Client: The target is the probable Fe(2+)-trafficking protein from Psittacicella: MTRMVFCQYLNKEAPGLPAQFYPGEIGKRIFENISAEAWAIWLKKQTMLVNEHHYNLMNLEHRKILEQAMVDFLFNGKDVTVKGYVAPEKEEQEQEQGEGRFKAL

The starting nanobody, numbered sequentially along its chain, is: QVQLVESGGALVQPGGSLRLSCAASGFTLPILTVRWYRQAPGKEREWVAGMKTVNSETSYEDSVKGRFTISRDDARNTVYLQMNSLKPEDTAVYYCNVYTERNYWGQGTQVTVSS

Predicted structure:
Amino acid sequence: MTRMVFCQYLNKEAPGLPAQFYPGEIGKRIFENISAEAWAIWLKKQTMLVNEHHYNLMNLEHRKILEQAMVDFLFNGKDVTVKGYVAPEKEEQEQEQGEGRFKAL
Amino acid sequence: QVQLVESGGALVQPGGSLRLSCAASGFTLPILTVRWYRQAPGKEREWVAGMKTVNSETSYEDSVKGRFTISRDDARNTVYLQMNSLKPEDTAVYYCNVYTERNYWGQGTQVTVSS
């Protein structure tokens, strides 16, 4: 029996992941809200980012950059490009939008 | 305090139209998607329509495509479901859902399609 989730990336119901592959609270958020299809798309993007920027996954700073790119891609409607992606420096600006609760940041 | 308040449910005849509203208030985090679900008596709740707020991309369950339209009014913090060509099979309680980093649900509004 295939577990279905409403995929926040695809904007529709789709088969979810078989298990929580990414650790922590972010991983739980992905497991509950991202389809297997969307996860596969992200993994291809991640591989391209790692290859283009020569990220070292033993480097904590590089892992933080990749984690932010993941969240931006899967949830925040950001088109993470291989050549130009830089994590936002001031995340509070995305939460400061005042009156528009339906507006995207 | 977060609130979602649906309205607009009514008794209508087959072939009729109805517009549901969902007024949102009290949200401090960005709303990422808005959705409509419905639940008929004795059945599981089912997804009907969704919209991403970042680009207004919409999607629909197959049985309502071409008949239902999700939309929003950002100035009023309200999402709508326009339902046209209503059928008896559309009879259900309709629920609004909003996702930020978690799901929020309204109380539901009853739609009855009957001769």

Consultant: Every structure and change in binding here is predicted, and none is measured.

Client: What happens with R35S in CDR1 and Y99S in CDR3?

Consultant: The modelled interface deteriorates sharply, and the variant has no reliable placement. In the parent sequence, Arg35 lies against target Phe6, while Tyr99 rests on target Gln8 and Asn33 and hydrogen bonds to Arg29 and Asn33. Serines are probably too short to cover that surface, though either mutation could be responsible.

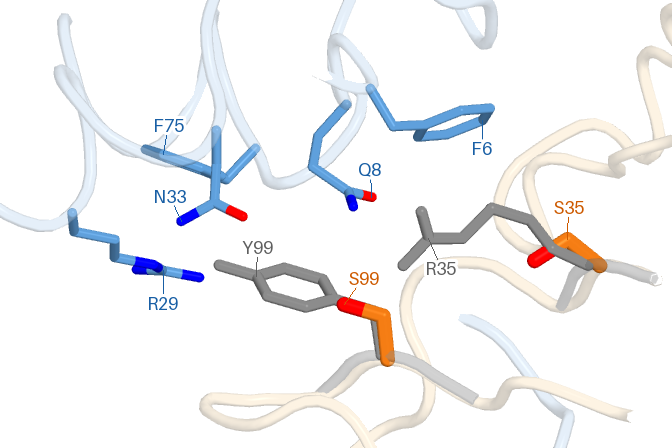
R35S and Y99S are overlaid on the parent pose near target Phe6, Gln8, Arg29, Asn33 and Phe75, with old side chains gray, new ones orange and target residues blue. Throughout, dashed lines are the polar contacts of just the one model drawn; a bond that most other predictions lack is treated as absent in the text.

Client: How does L29E in CDR1 fare?

Consultant: It brings a large deterioration in the model, leaving no dependable pose. Binder Leu29 only grazes target Gln97, so lost contact explains little. A charge in place of a hydrophobic side chain might disturb the loop.

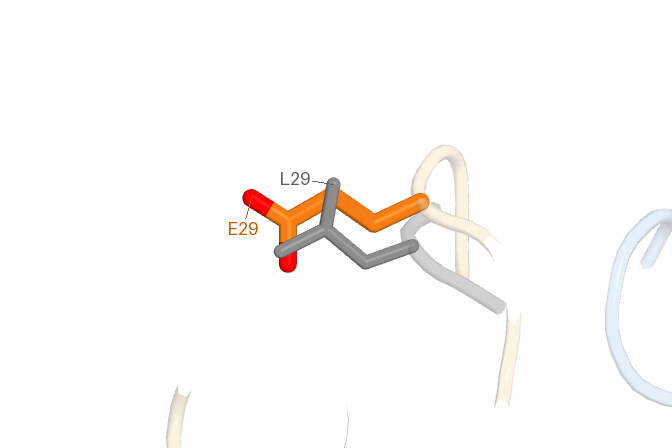
L29E is shown with no target residue near enough to draw.

Client: What about S59T in CDR2?

Consultant: The modelled interface is essentially unchanged, so Ser59 stays. Like serine, threonine hydrogen bonds to target Asn11, including its backbone, presumably because the hydroxyl is retained. Its extra methyl group comes with closer packing there but no evident gain.

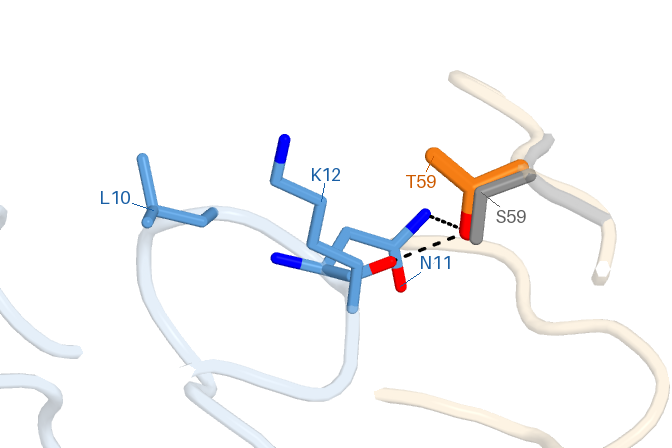
S59T is shown beside target Leu10, Asn11 and Lys12.

Client: And I31V in CDR1 with T53V in CDR2?

Consultant: The modelled interface improves, and both enter the parent sequence. Binder Ile31 lies against target Arg101 and Phe102, with a backbone hydrogen bond to Arg101; the smaller valine keeps only the Phe102 contact. Binder Thr53 also rests on Phe102, whereas the nonpolar Val53 just brushes target residues 102 to 104. These thinner contacts with the target's tail don't explain the gain, and neither mutation can be credited alone.

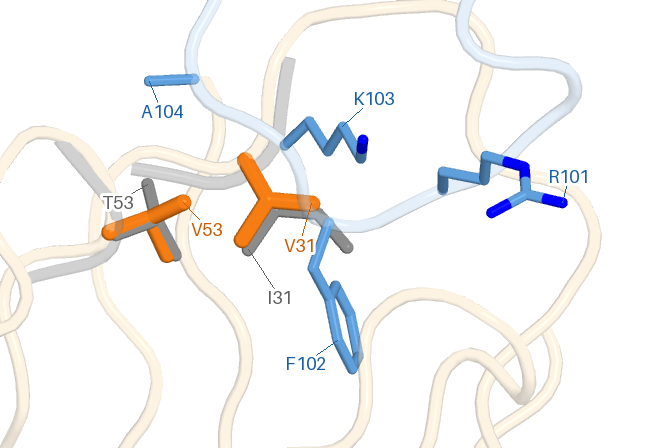
I31V and T53V are shown with target Arg101, Phe102, Lys103 and Ala104.

Client: What comes of R35I in CDR1 plus E57L in CDR2?

Consultant: The pair makes the modelled interface deteriorate. Binder Ile35 still meets target Phe6, and Leu57 keeps the backbone hydrogen bond to target Asn11, but the pose moves. Binder Lys52 trades its hydrogen bond from the backbone of target Tyr9 to that of Gln8 and loses its packing against Tyr9 and Asn11, while binder Thr33 gains contact with Phe6. Removing two charges may cause this slip. Both mutations are dropped.

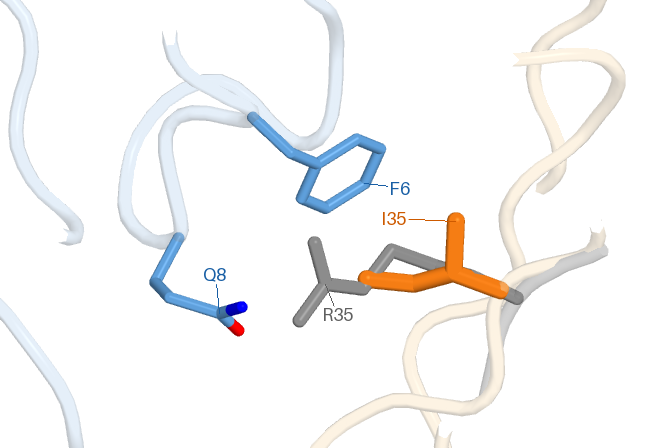
R35I is shown near target Phe6 and Gln8, with the old binder overlaid on the new pose.

Client: Suppose R35S is paired with Y99N?

Consultant: Again the modelled interface deteriorates badly, without a trustworthy pose. Asparagine can hydrogen bond, but lacks the reach and ring that binder Tyr99 offers target Gln8, Arg29 and Asn33. Since Arg35, which meets target Phe6, is also replaced, the tyrosine's share remains unknown.

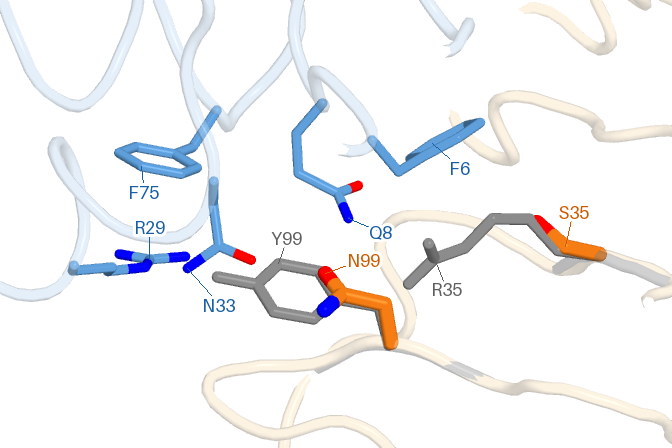
R35S and Y99N are overlaid on the parent pose near target Phe6, Gln8, Arg29, Asn33 and Phe75.

Client: What does L32I in CDR1 do?

Consultant: The modelled interface improves greatly, and the parent sequence takes up Ile32. Both isomers sit against target Phe75, a natural partner for a hydrophobic side chain, and binder Thr33 now also meets target Phe6. Isoleucine branches nearer the backbone, which may seat the loop more snugly.

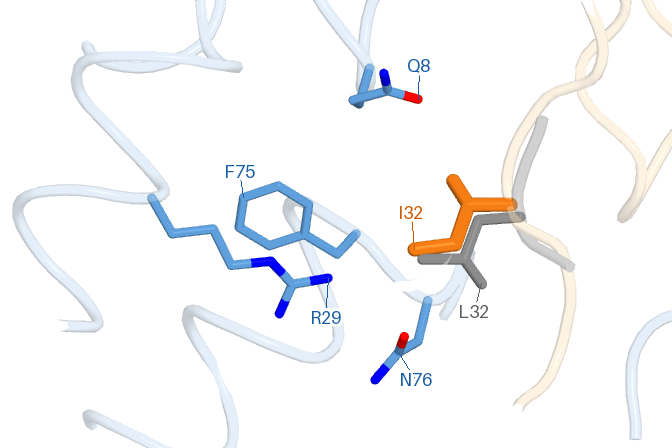
L32I is shown among target Gln8, Arg29, Phe75 and Asn76.

Client: How about M51N in CDR2 with E101V in CDR3?

Consultant: A steep deterioration follows in the model, with no credible placement. In the parent sequence, Met51 only skims target Asn11, and Glu101 only skims target Arg29. Valine removes a possible charge attraction, but such faint contacts hardly account for the result.

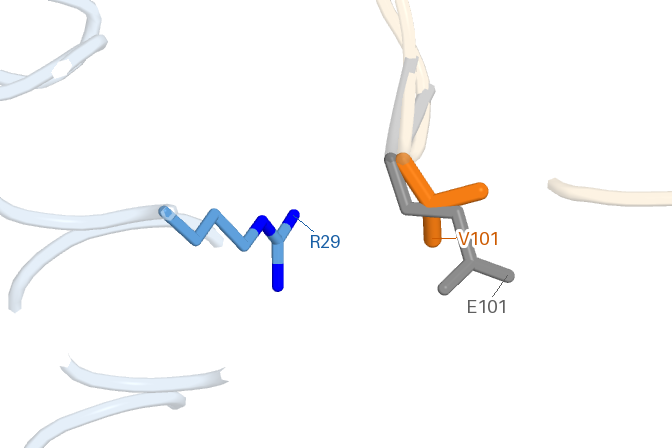
E101V is overlaid on the parent pose beside target Arg29.

Client: And V34M in CDR1?

Consultant: The modelled interface holds level, so the parent sequence keeps Val34. Valine and the longer methionine both lie against target Phe102, suggesting that either hydrophobic shape fits here.

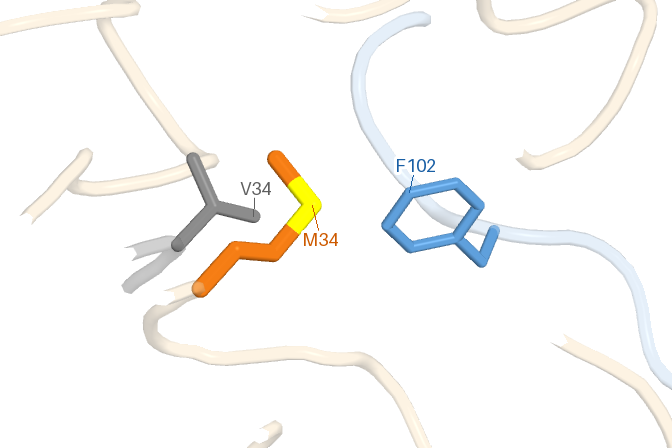
V34M is shown with target Phe102.

Client: What if L29E and E101V come together?

Consultant: There is no appreciable change in the modelled interface, and neither is kept. Binder position 29 has no lasting target contact with either side chain. Binder Val101 packs against target Arg29, which glutamate only brushed, while binder Val31 and Asp74 lose their contacts with target Phe102 and Lys103. Gains and losses may cancel.

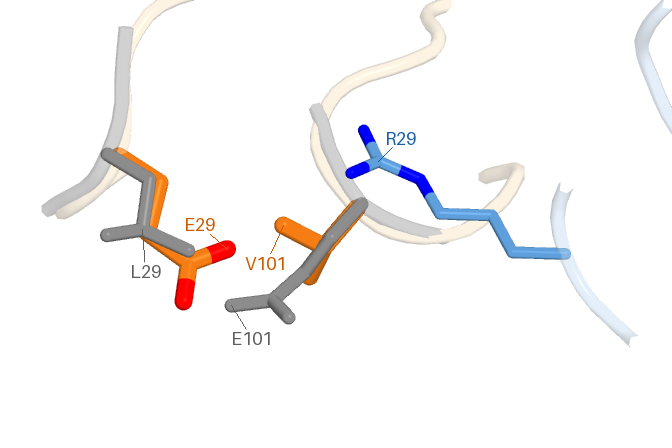
L29E and E101V are shown, with target Arg29 drawn.

Client: What about F27Q in CDR1 alongside M51N?

Consultant: Here the modelled interface deteriorates markedly. Binder Gln27 loses the faint contact that phenylalanine has with target Arg101, while binder Asn51 gains a backbone hydrogen bond to target Asn11. Elsewhere, binder Asp74 leaves target Lys103, and the backbone of binder Thr100 loses its hydrogen bond to target Arg29. That loosening of CDR3 may matter, but can't be assigned to either mutation.

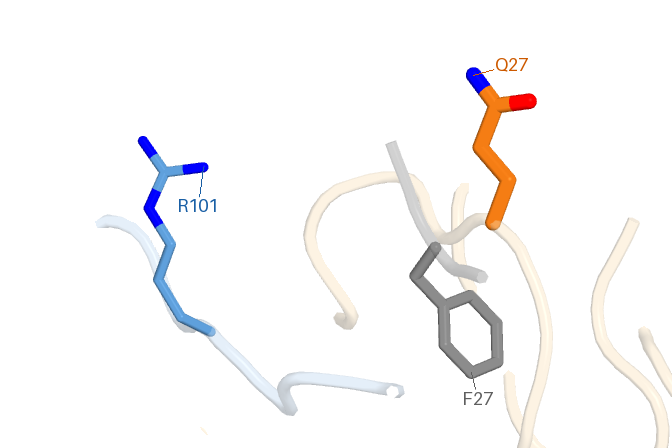
F27Q is shown with target Arg101.

Client: How does L29E alone do on the current parent sequence?

Consultant: The deterioration in the modelled interface is large. Neither Leu29 nor Glu29 of the binder holds a target contact, so the contacts give no explanation. Its neutral showing alongside E101V suggests that the cost depends on the rest of the sequence.

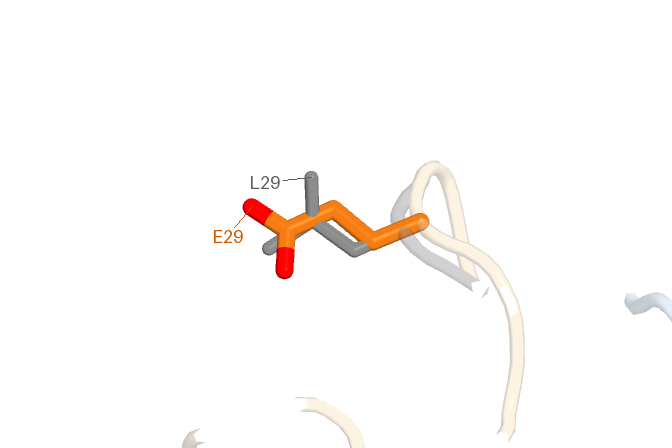
L29E is shown with the old binder overlaid on the new pose and no target residue close enough to draw.

Client: What happens when V34M joins M51N?

Consultant: Together they improve the modelled interface, and both pass into the parent sequence. Binder Met34 no longer holds target Phe102, and Asn51, like the methionine it replaces, only grazes target Asn11. Binder Ala24, Lys52 and Asp74 also lose packing against target Phe102, Tyr9 and Lys103, respectively, so the contacts don't explain the gain. V34M alone is neutral and M51N fares poorly with other partners, so perhaps these two complement each other within the nanobody's fold.

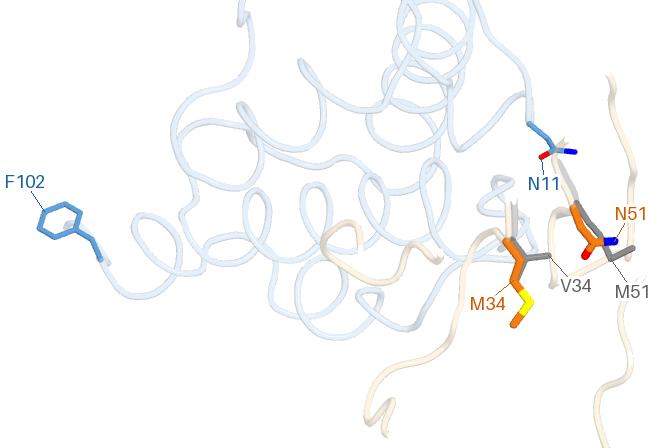
V34M and M51N are shown with target Asn11 and Phe102.

Client: And G50T in CDR2 with N103L in CDR3?

Consultant: The modelled interface deteriorates severely, and no convincing pose emerges. Binder Gly50 sits just within reach of target Asn11, and binder Asn103 of target Asn33. Threonine may crowd a spot that has no side chain, or leucine may suit its polar neighbor poorly; this round can't separate the two.

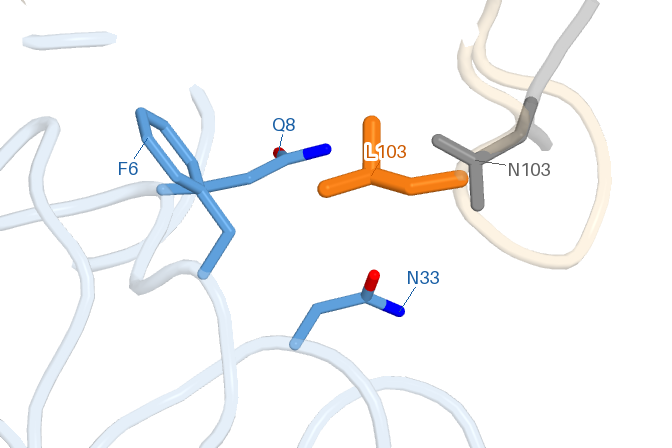
N103L is shown with target Phe6, Gln8 and Asn33.

Client: What results from V31I with E101V?

Consultant: The modelled interface deteriorates, so both are left out. Binder position 31 now has no persistent target contact as either valine or isoleucine. Binder Val101 again settles against target Arg29, but the pose shifts. That closer contact has not accompanied a gain in any pairing, though valine's own effect is unknown.

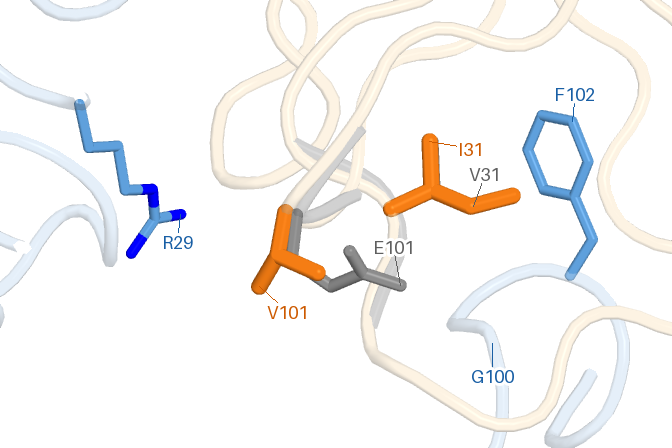
V31I and E101V are shown near target Arg29, Gly100 and Phe102, with the old binder overlaid on the new pose.

Client: And F27Q by itself?

Consultant: It leaves the modelled interface about where it was, and Phe27 stays. Binder Phe27 has no stable target contact in this parent sequence, and glutamine only brushes target Phe102. The parent now carries both Asn51 and Met34, so the earlier decline with F27Q and M51N seems to depend on context.

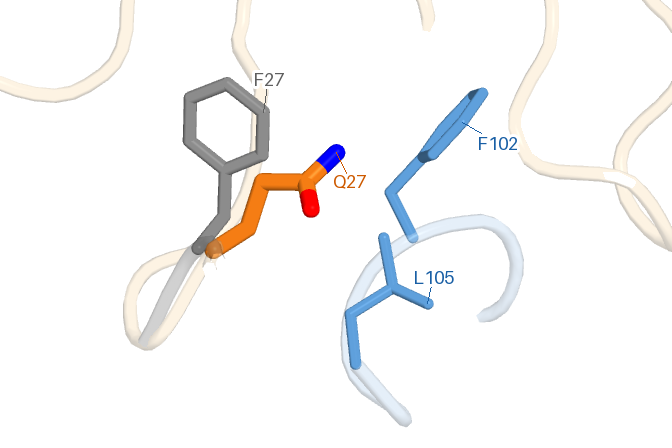
F27Q is shown near target Phe102 and Leu105, with the old binder overlaid on the new pose.

Client: Which design comes out best overall?

Consultant: The one carrying I31V, L32I, V34M, M51N and T53V. Its interface is confidently predicted and far better in the model than the starting one: QVQLVESGGALVQPGGSLRLSCAASGFTLPVITMRWYRQAPGKEREWVAGNKVVNSETSYEDSVKGRFTISRDDARNTVYLQMNSLKPEDTAVYYCNVYTERNYWGQGTQVTVSS

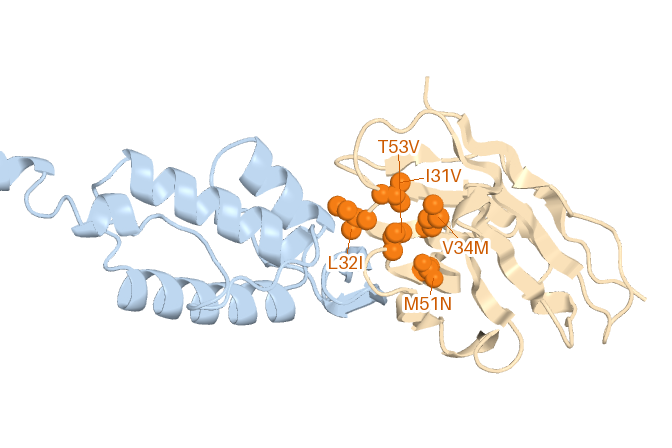
The whole final complex is shown with the target pale blue, the binder pale orange and side chains that differ from the start as orange spheres.

Client: What does this target want from a binder?

Consultant: The predictions favor hydrophobic cover for its exposed aromatic rings, surrounded by hydrogen bonds. Against target Phe75, they prefer isoleucine to leucine at binder position 32, the clearest gain from a single mutation. Target Phe6 is covered by binder Thr33, Arg35 and framework Trp47, with Thr33 also hydrogen bonding to target Gln8 and Trp47 reaching target Lys12 and Glu13.

At binder position 99 they favor a large aromatic side chain with a polar tip: tyrosine contacts target Gln8, Asn33 and Phe75 and hydrogen bonds to Arg29 and Asn33, supported by a bond from the backbone of binder Thr100 to Arg29. In CDR2, Lys52 bonds to the backbone of target Tyr9 and Val54 lies against target Gly77. Target Asn11 takes hydrogen bonds from the backbone of binder Glu57 and from position 59, where serine or threonine serves. Close contact with the target's tail around Phe102 appears dispensable.

The predictions argue against shrinking binder Arg35 and Tyr99 together, making Arg35 and Glu57 both hydrophobic, combining G50T with N103L, or introducing Glu29 alone. They favor Asn51 only in the company of Met34, so even positions with little target contact need judging in combination.